# Nanobody design against Holliday junction resolvase RecU

The target is Holliday junction resolvase RecU from Pseudomonadota.

Target sequence: MRNTGKPTERMFEGSIDALGKQGYYYRIKDAAAIKGLTGRVGTGVDATPSDYICAVKGTTFFCEVKSTQHATLFEFKMLQKGQNAHGKRIIAAGGNYLVMIHRMLTDEWFLVAKKTLVDHETATGRKSITWEELGTFRCTVEKTPAGTRPRW

Starting nanobody: QVQLQESGGGLVQAGGSLRLSCAASERLDGIDYVGWFRQAPGREREFLAQIMWSIGVTYYAESVKDRTTISRDNAKNTVYLEMNNLNADDTGIYFCAASRGYSGYKAEYFDYWGQGTQVTVSS

Modelled complex:
Amino acid sequence: MRNTGKPTERMFEGSIDALGKQGYYYRIKDAAAIKGLTGRVGTGVDATPSDYICAVKGTTFFCEVKSTQHATLFEFKMLQKGQNAHGKRIIAAGGNYLVMIHRMLTDEWFLVAKKTLVDHETATGRKSITWEELGTFRCTVEKTPAGTRPRW
Amino acid sequence: QVQLQESGGGLVQAGGSLRLSCAASERLDGIDYVGWFRQAPGREREFLAQIMWSIGVTYYAESVKDRTTISRDNAKNTVYLEMNNLNADDTGIYFCAASRGYSGYKAEYFDYWGQGTQVTVSS
Repeated sequence: MRNTGKPTERMFEGSIDALGKQGYYYRIKDAAAIKGLTGRVGTGVDATPSDYICAVKGTTFFCEVKSTQHATLFEFKMLQKGQNAHGKRIIAAGGNYLVMIHRMLTDEWFLVAKKTLVDHETATGRKSITWEELGTFRCTVEKTPAGTRPRW
Repeated sequence: QVQLQESGGGLVQAGGSLRLSCAASERLDGIDYVGWFRQAPGREREFLAQIMWSIGVTYYAESVKDRTTISRDNAKNTVYLEMNNLNADDTGIYFCAASRGYSGYKAEYFDYWGQGTQVTVSS
């Protein structure tokens, strides 16, 4: 199985780069995962709050970027436990926490508040959301030679 | 309790534009999404557009995205809908709606609704 995350992240970053001075991202690296640090504790990695910190058109937010080839739905297990804990704290503090979802089979992109996904799980009892249910969160996209990317 | 009031409806010629406003009775802090729906006679309410209130991100139904703009004025607690190149199929009651939580494409997920404003497109 090919690593499906790398093209998605390149397209996401490119979508913000296309905004010029109105877009900024910082990829939060898992510094502890460089990992000569882990030999003593067995778990040397603190969970990072998200994959990115972004500022777009005057609004700052944390952003997870995920992709999947699932035909009908996005599974919430794709959102990592450590990031979920940070996400809840950020939301409780009044911060912005978004999830950018790349549907690889159709090359569609969805941008949704993490709070929205949490509320969906609470309201439905389901640990997934269908592509149809995400329909109102579908981004306008820009086509590039390398594929589509969201337009902000 | 948030109360929403639409305005700007009326009679419009085919090929013309509509410009609707939705004024909220109080601050929209704590509202996650504000959206516009419409309902033609004998049909279910149809999603047109929504805005994520906290950061201003906008979303559009595919069927109207080419000719529709949603925007907001935070200071006035107001959301606007502009739709161009109208035709007879655009006739209906246009509703503003707001959600404090989960919002999907379905009307049942919005918590607060305006009374609606009639838009009639003459052919």

All structures and outcomes here are computed predictions, not experimental measurements.

## CDR1 and CDR2

Q: What does Asp32→Asn do in the binder's CDR1?

A: It is predicted to destabilize the complex greatly compared with the starting design. Asp32 forms a salt bridge with target Lys115, although it lies near the like-charged target Asp119. With Asn, no reliable binding pose emerges, suggesting that the attraction outweighs the repulsion.

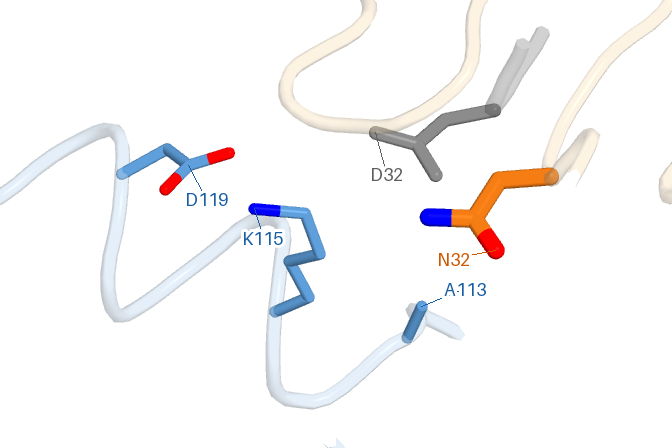
Asp32→Asn, with the old side chain gray, the new one orange, and target Ala113, Lys115 and Asp119 blue. These views use one predicted model apiece and draw its polar contacts as dashes; a bond that most other predictions lack is treated as absent in the text.

Q: How does Ser54→Phe fare in CDR2?

A: It scores below the running best, still the starting design. Ser54 only grazes target Asn96. Phe packs against that residue and makes a backbone hydrogen bond to target Thr59, while binder Ile55 and Val57 gain contact with target Phe61 and Trp152, respectively. These gains do not explain the decline.

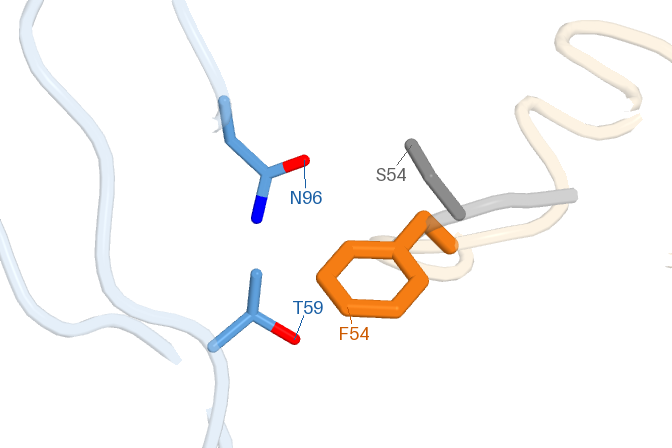
Ser54→Phe beside target Thr59 and Asn96.

Q: What follows from Tyr33→Phe in CDR1?

A: The predicted effect is strongly negative. Tyr33 rests against target Thr116 and Phe137 and hydrogen-bonds to Thr116. Phe keeps the ring, yet the binder can no longer be placed with confidence, so the hydroxyl probably matters.

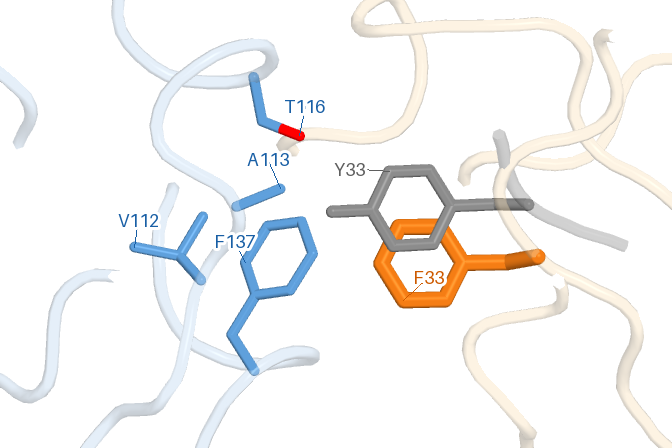
Tyr33→Phe beside target Thr116 and Phe137.

Q: What about Tyr33→Gln/Tyr59→Ile, spanning both loops?

A: The pair is predicted to bind far more weakly. Besides Tyr33, it removes a CDR2 tyrosine that hydrogen-bonds to the backbone of target Leu111 and lies against target Thr136 and Phe137. The new pose is uncertain, and this trial cannot separate the two changes.

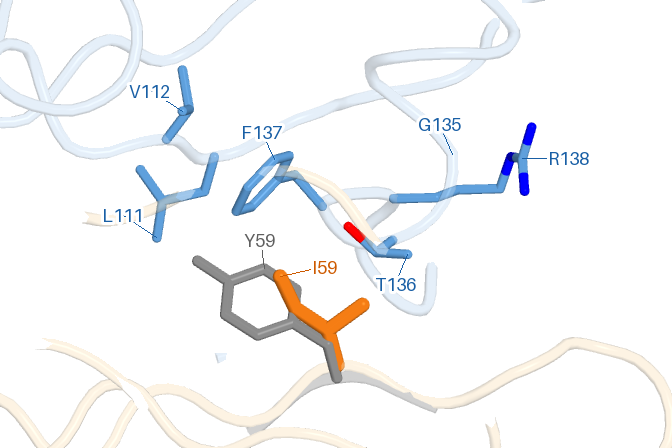
Tyr59→Ile laid onto the earlier pose, near target Leu111, Thr136 and Phe137.

Q: How does Tyr33→Lys compare with the running best?

A: It scores far below it, with no dependable pose. Lys can donate hydrogen bonds, but it replaces the flat ring beside target Thr116 and Phe137 with a flexible, charged chain. The site appears to need ring and hydroxyl together.

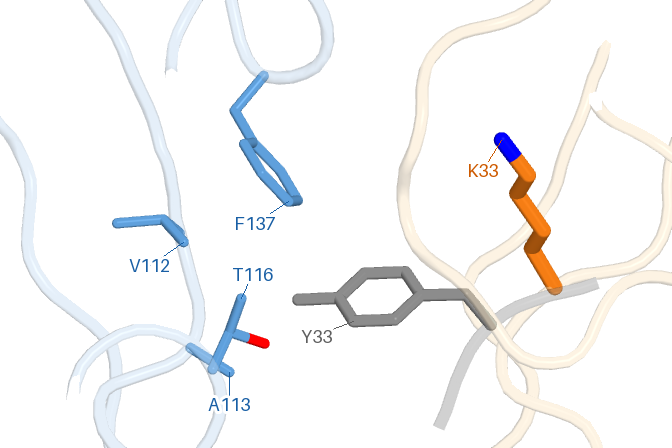
Tyr33→Lys among target Val112, Ala113, Thr116 and Phe137.

Q: What does Ser54→Tyr do in CDR2?

A: It is predicted to be very harmful. Where Ser lightly touched target Asn96, Tyr leaves no convincing binding arrangement. Both aromatic replacements fare poorly, suggesting that a small residue suits this spot.

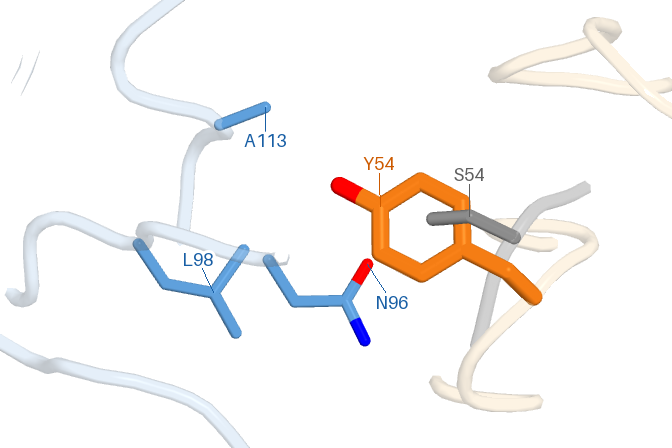
Ser54→Tyr near target Asn96, Leu98 and Ala113.

## CDR3 and the neighbouring loops

Q: What comes of Ile55→Val/Tyr109→Val, in CDR2 and CDR3?

A: The pair is predicted to stabilize the complex and becomes the running best. Ile55 lay against target Thr59 and Leu98, whereas the shorter Val meets Thr59 and Asn96. Binder position 109 has no lasting target contact before or after. Neither change can be credited alone.

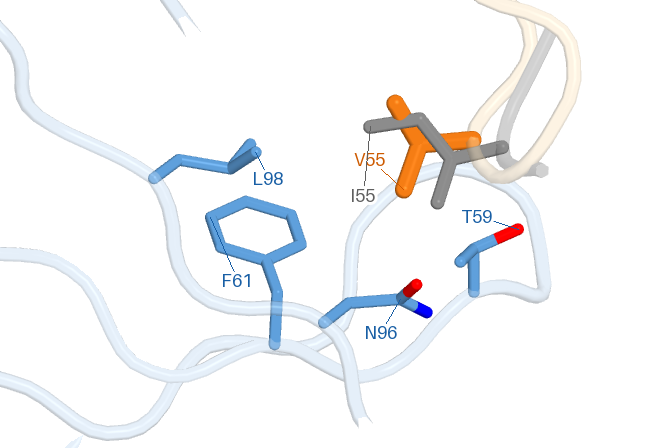
Ile55→Val among target Thr59, Phe61, Asn96 and Leu98.

Q: How does Gly101→Pro/Tyr105→Trp fare in CDR3?

A: It scores below the new running best. Gly101 skimmed target Lys115 and Asp119, and Tyr105 grazed target Glu133. Pro makes a backbone hydrogen bond to Lys115. Trp bonds to the backbone of target Thr116 and packs against target Thr116, His120, Ile129, Glu133 and Phe137. However, binder Tyr102 loses its packing with His120. That loss, or a stiffer loop, may outweigh the gains.

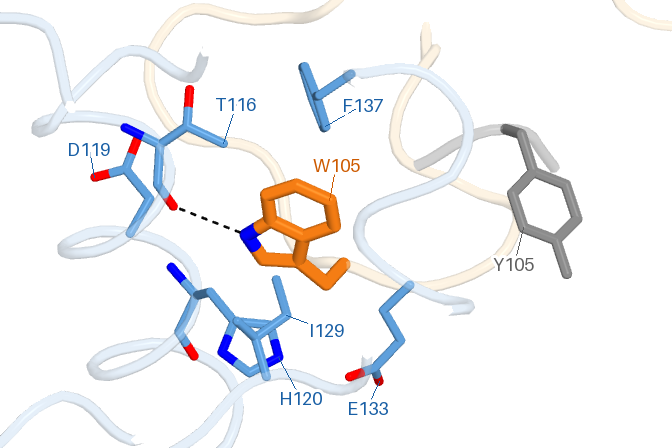
Tyr105→Trp near target Thr116, His120 and Glu133, with the old binder laid onto the new pose.

Q: What happens with Tyr59→Ala in CDR2?

A: The variant is predicted to bind much more weakly and has no reliable pose. A methyl group presumably cannot replace either Tyr59's hydrogen bond to the backbone of target Leu111 or its packing against target Phe137.

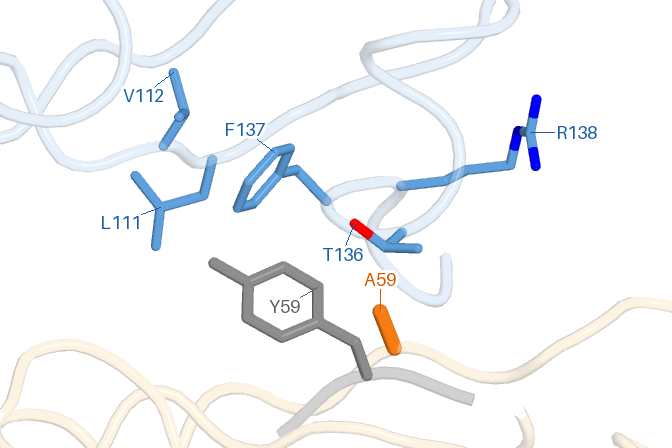
Tyr59→Ala near target Leu111, Thr136 and Phe137.

Q: What is the effect of Gly101→Ser in CDR3?

A: It is predicted to be harmless, scoring about level with the running best, and is not carried forward. Ser turns a glancing contact with target Asp119 into a hydrogen bond, and binder Tyr102 gains packing against target Phe137, without evident benefit.

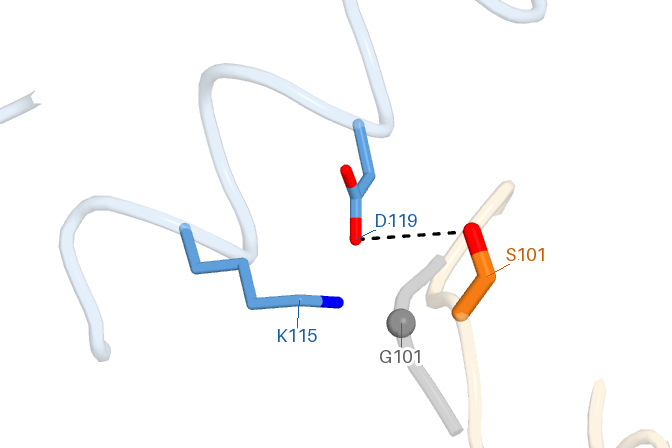
Gly101→Ser beside target Lys115 and Asp119.

Q: How does Tyr59→Lys fare in CDR2?

A: It is predicted to destabilize the complex severely, leaving the binder's placement unresolved. Lys has length and a hydrogen-bond donor, but probably lacks the rigid shape that lets Tyr engage both target Phe137 and the backbone of target Leu111.

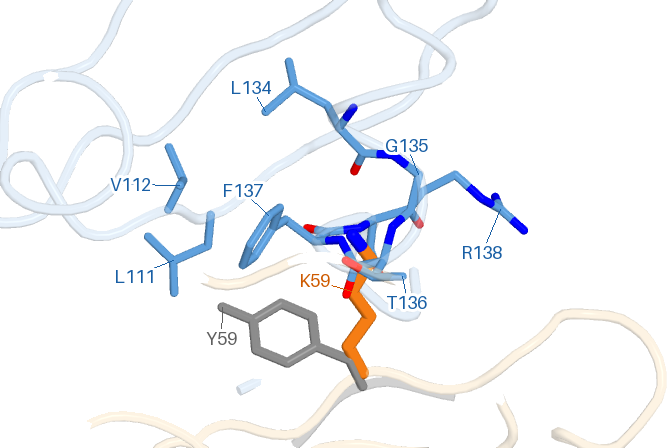
Tyr59→Lys laid onto the earlier pose, near target Leu111, Phe137 and Arg138.

Q: And Tyr59→Asn/Tyr105→Leu, in CDR2 and CDR3?

A: The predicted effect is negative. Asn59 gives up the bond to target Leu111, but packs against target Thr136 and Phe137 and hydrogen-bonds to the latter's backbone. Leu105 brushes target Glu133, as Tyr did, and also Thr136. The substitute bond may partly compensate, though neither change is isolated.

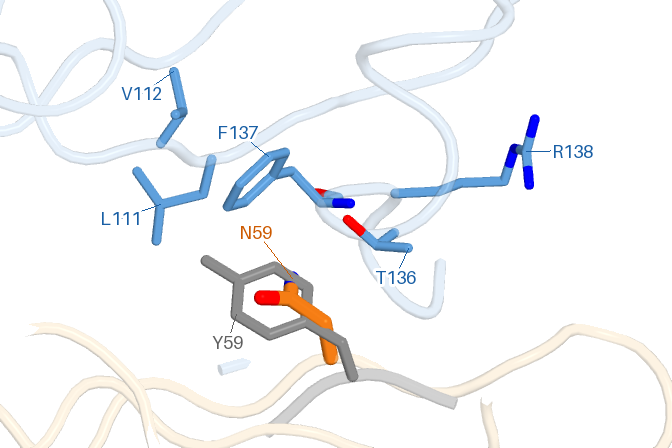
Tyr59→Asn near target Leu111, Thr136 and Phe137.

Q: What does Asp32→Asn/Val55→Leu do in CDR1 and CDR2?

A: It scores far below the running best. Asn32 loses the salt bridge and only skims target Lys115 and Thr116. Leu55 keeps target Thr59 but trades target Asn96 for Phe61 and Leu98, and binder Ser54 loses a hydrogen bond to Asn96. Asp32→Asn was very damaging alone, so it could account for the drop.

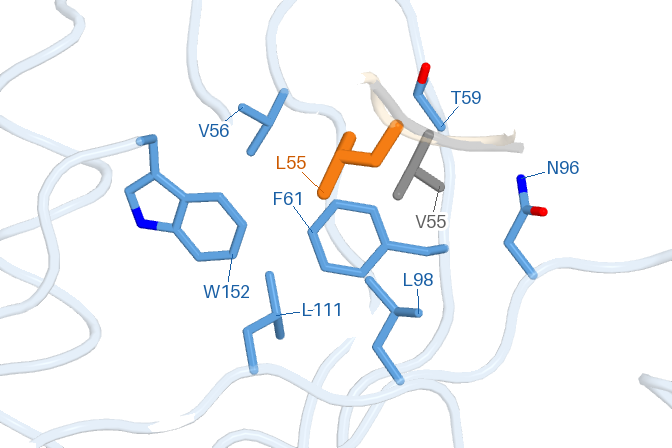
Val55→Leu among target Thr59, Phe61, Asn96 and Leu98.

Q: What about Gly101→Arg/Ser103→Arg in CDR3?

A: The pair is predicted to be harmful. Arg101 merely grazes target Lys115, and position 103 still makes no stable contact. Binder Tyr33 and Tyr102 lose their packing against target Thr116 and His120, respectively. Added bulk and positive charge near Lys115 may unsettle the loop.

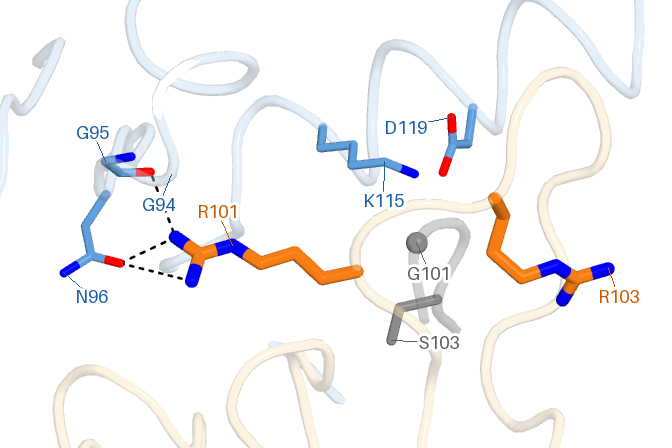
Gly101→Arg/Ser103→Arg with target Asn96, Lys115 and Asp119, the old binder laid onto the new pose.

Q: How does Val55→Leu/Ser103→Tyr fare in CDR2 and CDR3?

A: It is predicted to bind far more weakly. Leu55 again meets target Thr59, Phe61 and Leu98, while Tyr103 newly brushes target Thr116, His120 and Phe137. Binder Ser54 gains a backbone bond to Thr59, and binder Asp32 escapes target Asp119. However, binder Tyr33 and Met52 lose packing against target Thr116 and Val112, respectively. Either larger side chain might be shifting the binder.

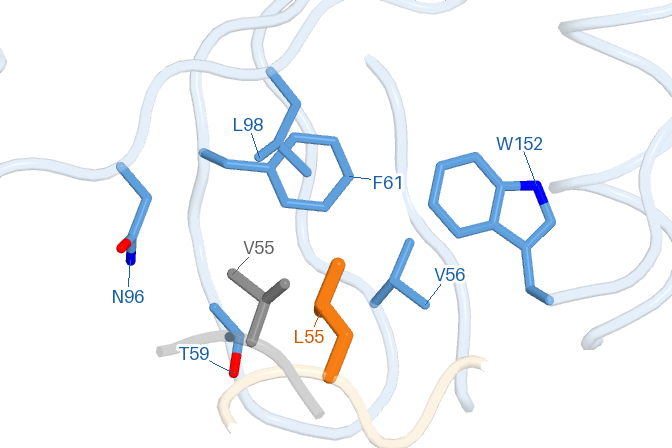
Val55→Leu near target Thr59, Phe61, Leu98 and Trp152.

## The target's C-terminal patch and the binder's CDR3

Q: What does Val57→Tyr do in CDR2?

A: It is predicted to bind more tightly and joins the running best. Tyr keeps Val's packing against target Leu111 and Trp152, adds target Cys139, and hydrogen-bonds to the backbone of target Arg151. The longer reach of its ring and polar tip seems to outweigh the loss of binder Ser54's bond to target Asn96.

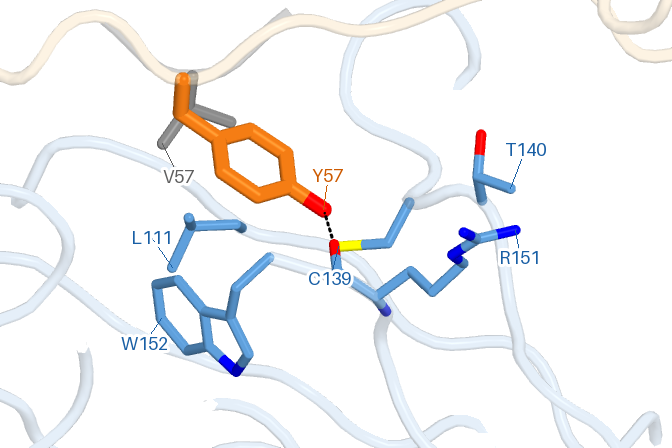
Val57→Tyr among target Leu111, Cys139, Arg151 and Trp152.

Q: What follows from Tyr105→Lys in CDR3?

A: It is predicted to be helpful and is kept. Neither Tyr105 in the running best nor the new Lys touches the target consistently, so contacts do not explain the gain. Lys may simply suit a position facing solvent.

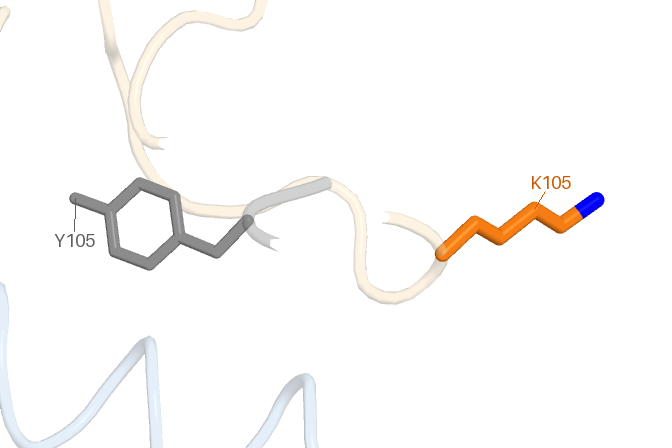
Tyr105→Lys, with the old binder laid onto the new pose and no target residue close enough to draw.

## The whole interface

The best design overall carries Ile55→Val/Val57→Tyr/Tyr105→Lys/Tyr109→Val. It scores far above the start, and its interface is predicted with confidence.

Final nanobody: QVQLQESGGGLVQAGGSLRLSCAASERLDGIDYVGWFRQAPGREREFLAQIMWSVGYTYYAESVKDRTTISRDNAKNTVYLEMNNLNADDTGIYFCAASRGYSGKKAEVFDYWGQGTQVTVSS

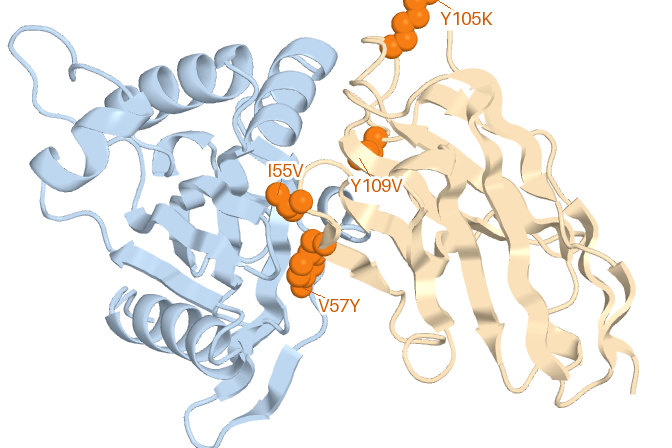
The final complex, with the target pale blue, the binder pale orange and the changed side chains as orange spheres.

The predictions favor a binder with an acidic Asp32 facing target Lys115, and tyrosines that combine packing with hydrogen bonding. Tyr33 bonds to target Thr116 and the backbone of target Ala113, while Tyr57 and Tyr59 bond to the target backbone at Arg151 and Leu111, respectively.

Supporting these, binder Phe47 and Gln50 hold target Thr136, binder Met52 covers target Leu98 and Val112, and binder Tyr102 lies along target Asp119, His120 and Ala123. The favored binder also keeps a small Ser54, a Lys105 without steady target contact, and the jointly introduced Val55 and Val109, the latter now touching target Phe137.

The predictions argue against neutralizing binder Asp32, replacing Tyr33 or Tyr59, or putting an aromatic residue at position 54. Leu55 and bulkier residues at 101 and 103 are also suspect, though tested only in paired changes. Extra contacts alone do not ensure tighter predicted binding, especially when existing packing is lost.